# Fitting a helical minibinder to an HK97 gp10 family phage protein

A surface rich in alanine and leucine offers a binder few hydrogen-bonding partners, so recognition depends largely on shape. That was the problem at this site on an HK97 gp10 family phage protein from Chromatiaceae, where mostly nonpolar helices were interspersed with glutamines and a few charged residues.

Target sequence: MSDTNVPAAMRAAGQGDESGTATESGLAGAGALIDRLVEESLGALAQDAHAAIERFQARLTDVGRDHPKSEWGKLGVRVRAQHSPQSTPGAFAVEWVSFTFAHGRAGRRCHTTYIPRGTGDRYQRAAFRAQARPWQIDLIMEAEETLGRIRAAARQLSQARVQLRSAARAVQAARACPAG

Starting minibinder, 93 residues: MSSEEKYQEISREKSRIFKTAFKKLNKAKNNLYLILEYLSKSSKKKVKQVKKLIRIVDKEIEEVRKRKYKTFKYLNKLQEKYPDSFDEDFFKN

In silico complex, binder last:
Amino acid sequence: MSDTNVPAAMRAAGQGDESGTATESGLAGAGALIDRLVEESLGALAQDAHAAIERFQARLTDVGRDHPKSEWGKLGVRVRAQHSPQSTPGAFAVEWVSFTFAHGRAGRRCHTTYIPRGTGDRYQRAAFRAQARPWQIDLIMEAEETLGRIRAAARQLSQARVQLRSAARAVQAARACPAG
Amino acid sequence: MSSEEKYQEISREKSRIFKTAFKKLNKAKNNLYLILEYLSKSSKKKVKQVKKLIRIVDKEIEEVRKRKYKTFKYLNKLQEKYPDSFDEDFFKN
């Protein structure tokens, strides 16, 4: 086979000016789409969390009719937006808090304490033993089926943003690798 | 360092760059599939957007594969002519 039969792909590559000016249509150019998707999806998840909390409050009111107020543990649940510069835009937390009341010379005081969740996306039943009565904990665990899934989805969205940006940097390094 | 040792070290470094890119692209793709699982039925718009991101990642995987081929073009030609002289794992990474 003669030198003129060197594969056309090799000769075409030598003729083309394909020196690696990145087309902008890659993953590196998808930053705005990634950021908008993540922020919008986190916003929708926060709304789902608010709806789940509303259902919990309705259940608490309904079941609580059978329990004197003296039998109620003092706690609540909230969706808290995270606005720090380090937070993913749209990020939020769903947190159970306990209330404790003390009486002093200046009147009644209320302390709010976060109830720790641990390492998982879903609170464990034992986390509420000191703050709530068993009938309340049953309702809390009903809500946590939904809230746990919401936290898991939010975590995955935040991880996707980080992973896609990390992949974009690695792709840029690979595209810049000299031919040879 | 001999010319051969320097060439092999440079070739291994290039292979590591491509291996890292494939690893991170595949990890991101797997996470996007997990996100689809969580977002099912919540919004057709968001499912469509995640699927668009998966297509972008798949396109990048193919472009990195093409760039890897161009980068190792000479070694690929030598392997075709002298297959017993090369470790098959050298090109797979």

The binder's first helix lay along the target from Ala152 to Pro178. Its second helix covered the target stretch from Leu27 to Ser41 and also reached target Val171, Arg175 and Cys177. Every substitution below was made in the binder, on the running best, which was initially the starting design.

All structures and all changes in binding were computed, and none was checked by experiment.

## 1. Positions 39 and 45

Relative to the starting design, lysine in place of Leu39 with serine in place of Lys45 made a poorer predicted binder. Leu39, on the first helix, had grazed target Ser41, and Lys45, on the second, had grazed target Glu40. Neither replacement held a steady contact. The binder shifted, gaining contacts near the target's C-terminus while its Tyr38 lost target Ala152 and Gln156. The shift may explain the decline, but neither substitution could be singled out. Both were dropped.

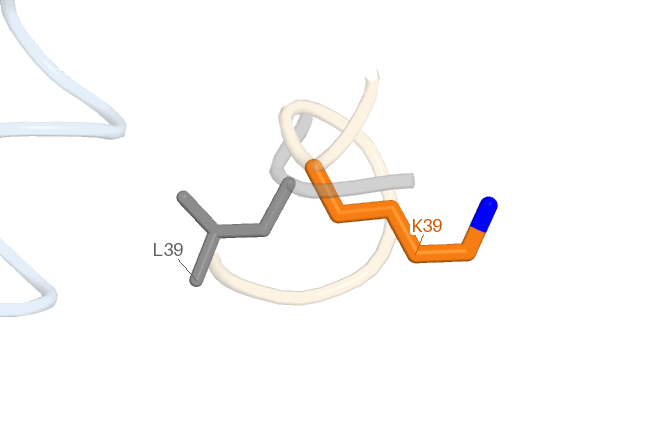
Lysine in place of Leu39, with the old binder laid onto the new pose, the old side chain gray, the new one orange, and no target residue (blue in close-ups) near enough to draw. Here and below, any dashes link polar atoms that lie close in one sampled model; only those that persist from model to model count as bonds in the text.

## 2. Position 38

Methionine in place of Tyr38 probably left the binder holding the target more tightly, according to the prediction. The tyrosine, on the first helix, had rested against target Ala152, Ala153 and Gln156, whereas methionine kept only Ala153. Elsewhere, binder Leu53 gained target Ala30 and binder Lys46 lost target Ser41. A flexible, nonpolar chain may have suited this alanine-lined patch better than a broad, rigid ring. The variant became the running best.

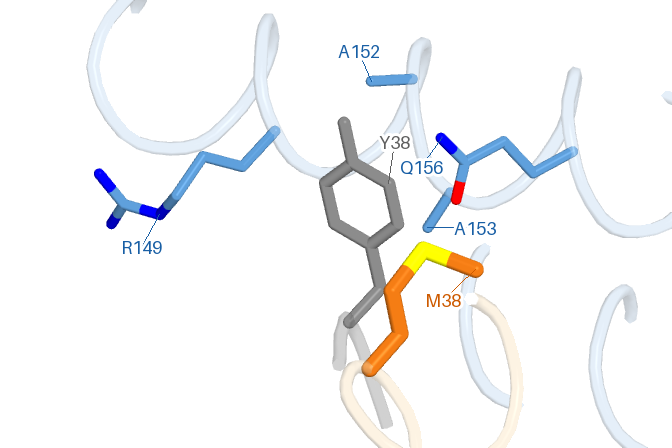
Methionine in place of Tyr38, with target Arg149, Ala152, Ala153 and Gln156.

## 3. Position 78

Taken on its own, methionine in place of Leu78 appeared neutral for predicted binding. Neither side chain at this second-helix position made lasting contact with the target, which plausibly explained why the exchange mattered so little. Leu78 stayed.

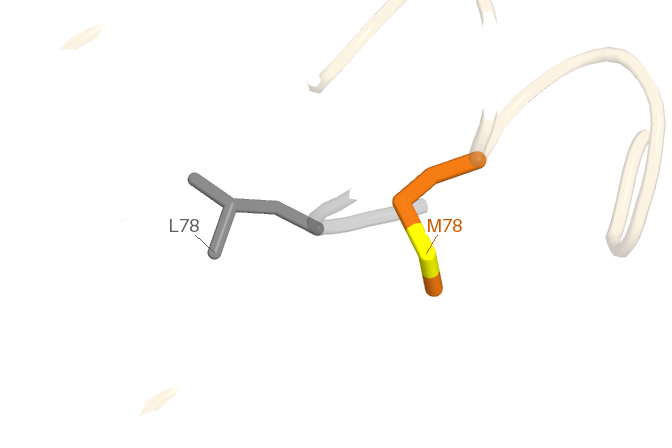
Methionine in place of Leu78, with the old binder laid onto the new pose and no target residue near enough to draw.

## 4. Positions 20 and 60

Isoleucine in place of Thr20 with aspartate in place of Glu60 gave a predicted binder equivalent to the running best. Both residues at position 20, on the first helix, only brushed target Ala170. On the second helix, Glu60 had lain against target Leu27 and formed a salt bridge with target Arg175. The shorter aspartate lost that bridge but met target Gly26 and Val171 and hydrogen-bonded to the Leu27 backbone. These contacts may have compensated, or the bridge may have been worth little. Neither substitution was kept.

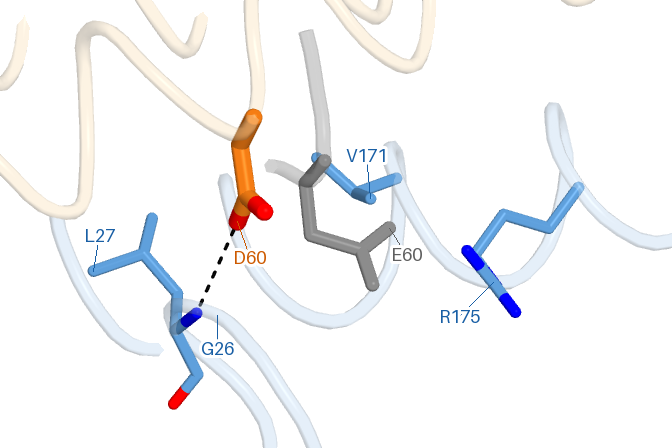
Aspartate in place of Glu60, with target Gly26, Leu27, Val171 and Arg175.

## 5. Positions 10 and 49

Phenylalanine in place of Ile10 with tyrosine in place of Gln49 probably left modelled binding about as tight as before. Ile10 had made no steady contact from the first helix, while phenylalanine reached target Pro178. On the second helix, tyrosine leaned on target Leu33 as glutamine had. Binder Thr71 gained a hydrogen bond to the backbone of target Pro178, but binder Lys14 lost its own. The added aromatic surface seemed to trade contacts without net benefit, and the running best stood.

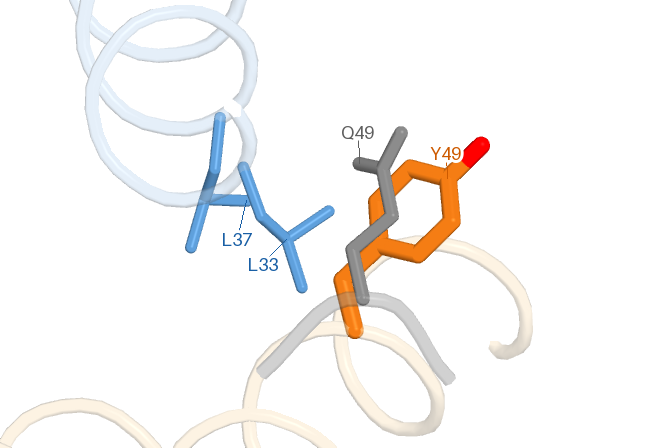
Tyrosine in place of Gln49, with target Leu33 and Leu37.

## 6. Position 70

By itself, glutamate in place of Lys70 appeared to make no difference to computed binding. The lysine, on the second helix, had skimmed target Ala13, and the glutamate skimmed target Ala179. With no charged partner involved, reversing the charge presumably had little to act on. Lys70 was retained.

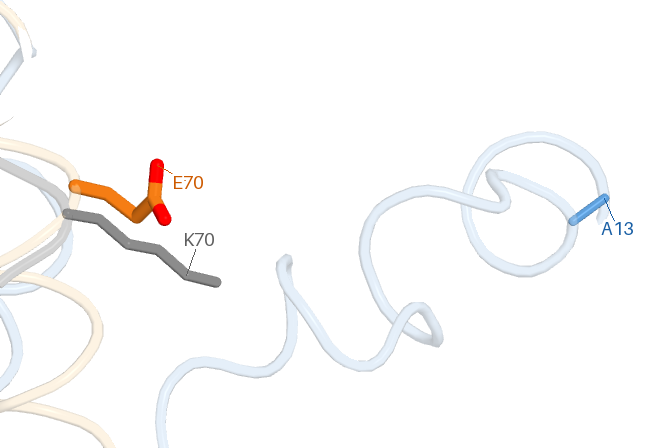
Glutamate in place of Lys70, with target Ala13.

## 7. Position 71

Compared with the running best, valine in place of Thr71 made an equally good predicted binder. Threonine had lightly touched target Cys177 and Pro178 from the second helix, and valine did likewise while also brushing target Ala179. Exchanging a hydroxyl for a methyl probably buried too little surface to matter. It was not adopted.

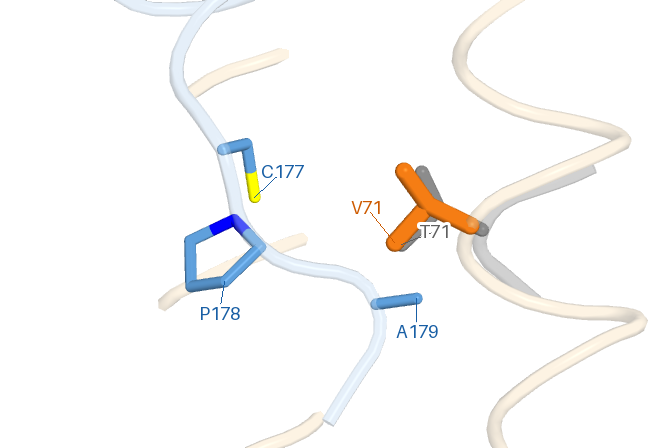
Valine in place of Thr71, with target Cys177, Pro178 and Ala179.

## 8. Positions 27 and 39

Valine in place of Lys27 with arginine in place of Leu39, both on the first helix, probably left the binder holding less tightly in the model. Valine preserved the lysine's contact with target Gln163. Leucine had grazed target Ser41, and arginine only grazed it and target Glu40, forming no salt bridge. The binder shifted, its Ala28 and Asn31 losing target Gln163 and its Lys46 losing target Leu37, despite gains elsewhere.

As in the first variant, a positive charge at position 39 accompanied a shifted pose. Leucine may have helped seat the binder, although neither variant isolated that substitution. The pair was discarded.

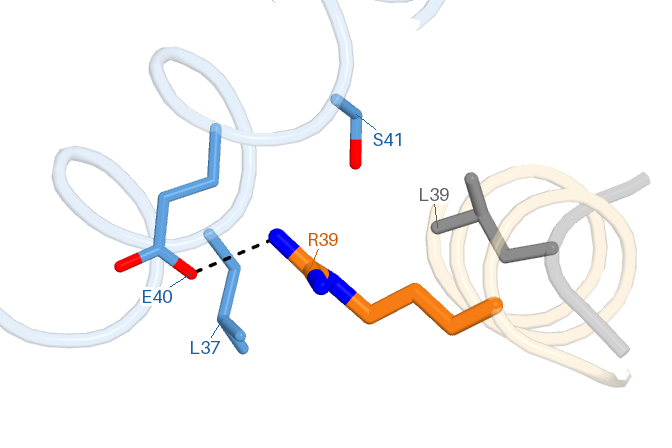
Arginine in place of Leu39, with target Leu37, Glu40 and Ser41.

## 9. Position 34

Alone, threonine in place of Leu34 appeared neither to favor nor to disfavor predicted binding. Both side chains sat on the first helix at the fringe of target Gln156, so shrinking this one probably sacrificed little. Binder Lys14 gained a hydrogen bond to the backbone of target Gly180, without evident benefit. Leu34 remained.

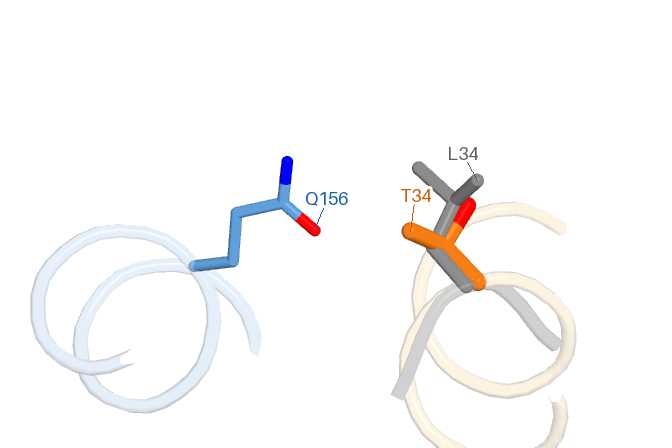
Threonine in place of Leu34, with target Gln156.

## 10. Positions 31 and 74

Relative to the running best, glutamate in place of Asn31 with phenylalanine in place of Tyr74 made a better predicted binder. Asn31, on the first helix, had lain against target Ala160 and Gln163. The longer glutamate kept both and extended to target Gln159, with no salt bridge involved. On the second helix, Tyr74 had met target Ala9 and Ala179, whereas phenylalanine settled against target Gly180.

Greater reach among the glutamines could have helped, as could removing a hydroxyl beside the target's C-terminal loop, but the contributions could not be separated. Both substitutions joined Met38 in the new running best.

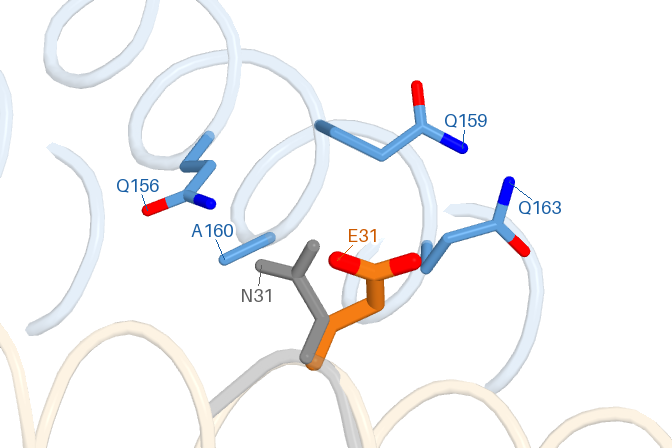
Glutamate in place of Asn31, with target Gln156, Gln159, Ala160 and Gln163.

## 11. Position 70

Arginine in place of Lys70 probably left predicted binding just as tight. In this background the lysine had no steady partner, while arginine lay against target Ala179. As with glutamate earlier, the result suggested that this peripheral position contributed little. The running best was unchanged.

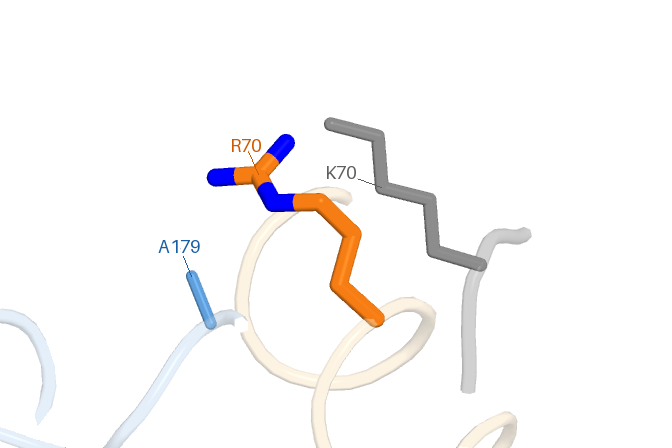
Arginine in place of Lys70, with target Ala179.

## 12. Positions 49 and 71

Taken together, glutamate in place of Gln49 and serine in place of Thr71 appeared neutral for computed binding. Glutamate kept the contact with target Leu33 and formed a salt bridge with target Arg36, but also came near the like charge of target Glu40. Serine exchanged threonine's glancing contacts with the target's last residues for a hydrogen bond to the backbone of Pro178. Attraction and repulsion may have cancelled, and exposed polar bonds often gain little over contact with water. Neither substitution was carried forward.

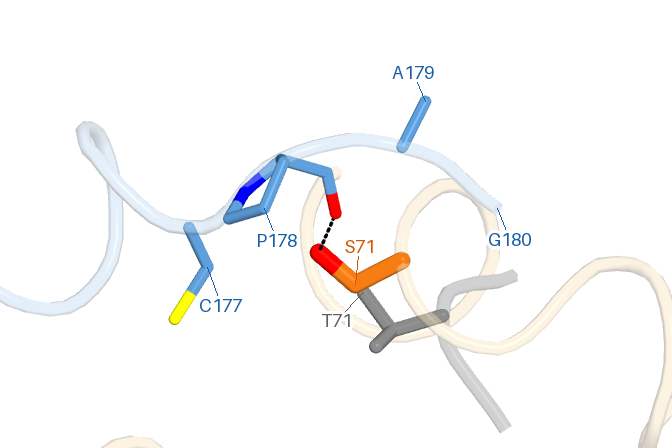
Serine in place of Thr71, with target Cys177, Pro178, Ala179 and Gly180.

## 13. Position 50

Against the running best, alanine in place of Val50 produced a comparable predicted binder. Both residues made only marginal contact with target Leu37 from the second helix. In the variant, binder Leu39 met that leucine and binder Lys45 formed a salt bridge with target Glu40, so neighbors may have made up for any small loss. Val50 was kept.

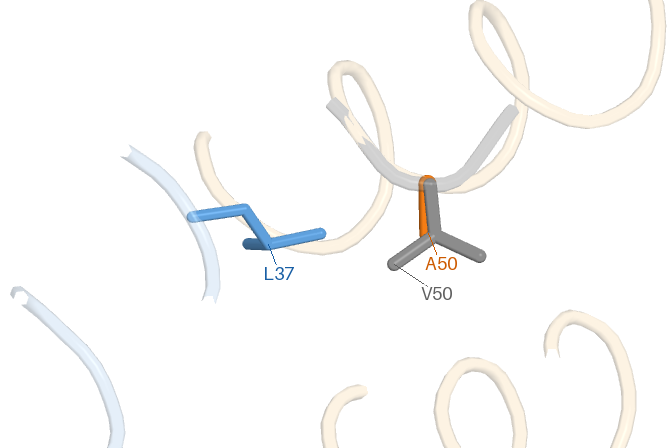
Alanine in place of Val50, with target Leu37 and the old binder laid onto the new pose.

## 14. Position 27

Arginine in place of Lys27 probably left the modelled binding strength where it was. Each rested against target Gln163, and the substitution preserved both the positive charge and a long aliphatic stem. The guanidinium group seemed to add nothing, and Lys27 stayed.

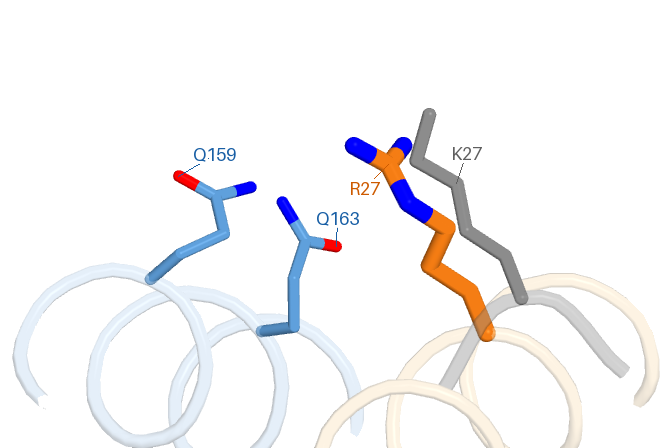
Arginine in place of Lys27, with target Gln159 and Gln163.

## 15. Position 60

On its own, lysine in place of Glu60 appeared to leave predicted binding unchanged. Glutamate had hydrogen-bonded to the backbone of target Gly26, contacted target Leu27 and Val171, and paired with target Arg175. Lysine kept only Leu27 and placed a positive charge near the arginine. The local contacts did not explain this tolerance, though new contacts at target Cys177 and Ala179 may have offset the losses. Together with the aspartate variant, this suggested that the salt bridge was dispensable. Glu60 remained.

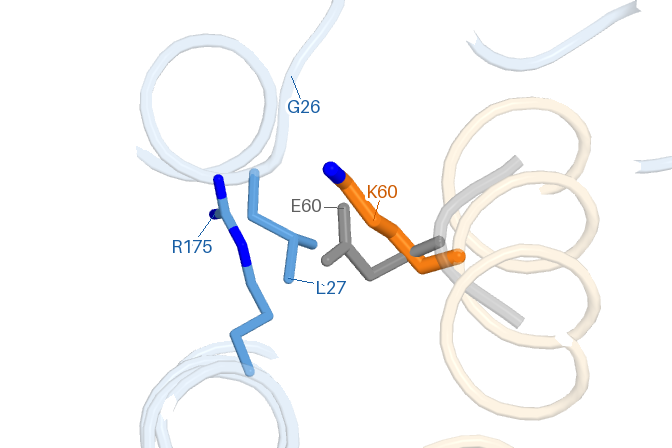
Lysine in place of Glu60, with target Gly26, Leu27 and Arg175 and the old binder laid onto the new pose.

## 16. Position 52

Relative to the running best, glutamate in place of Lys52 made an equivalent predicted binder. Both lay against target Leu33 from the second helix. That contact probably relied on the methylene groups they share, leaving the charge unimportant. The substitution was not kept.

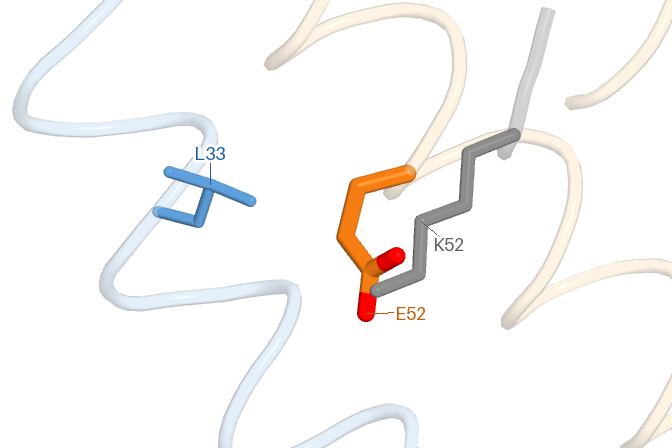
Glutamate in place of Lys52, with target Leu33.

## The resulting design

The best design overall was the tenth variant, carrying Glu31, Met38 and Phe74. It was predicted to bind far better than the starting design, and its interface was modelled with confidence.

Final sequence: MSSEEKYQEISREKSRIFKTAFKKLNKAKNELYLILEMLSKSSKKKVKQVKKLIRIVDKEIEEVRKRKYKTFKFLNKLQEKYPDSFDEDFFKN

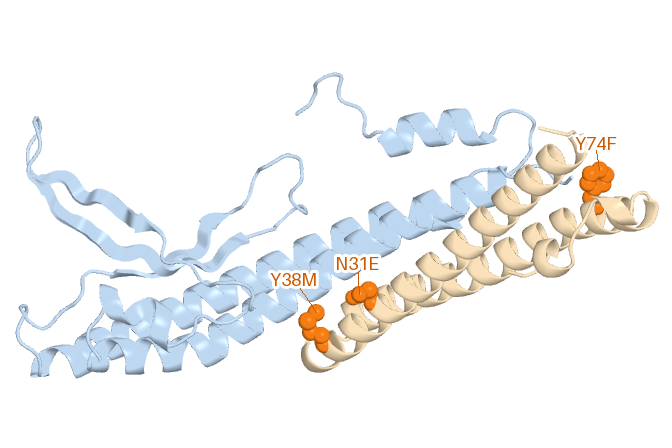
The whole final complex, with the target pale blue, the binder pale orange and the side chains that differ from the start as orange spheres.

## What this target wants from a binder

The predictions favored a largely nonpolar face across both binder helices. Binder Ile17, Phe18, Ala21, Leu25, Ala28 and Ile35 followed the target from Gln156 to Cys177. Binder Leu53 and Ile56 covered the patch formed by target Ala30, Leu33 and Ile34, and binder Val64 met target Val171. Hydrogen bonds ran from binder Lys24 to target Ser166, and from binder Lys14 and Arg67 to the backbone near the target's C-terminus. None of these positions was varied, so their importance was inferred from the models alone.

The clearest predicted preference was for flexible, nonpolar methionine over tyrosine at binder position 38, beside target Ala153 and Leu157. Glutamate at 31, among the target's glutamines, and phenylalanine at 74, against its C-terminus, were favored as a pair.

Binder positions 49, 52, 60, 70 and 71 tolerated varied chemistry, and adding a salt bridge or peripheral contact there brought no predicted gain. The substitution to treat warily was lysine or arginine in place of Leu39. Both variants containing one shifted the binder and weakened predicted binding, although each carried another substitution that may have been responsible.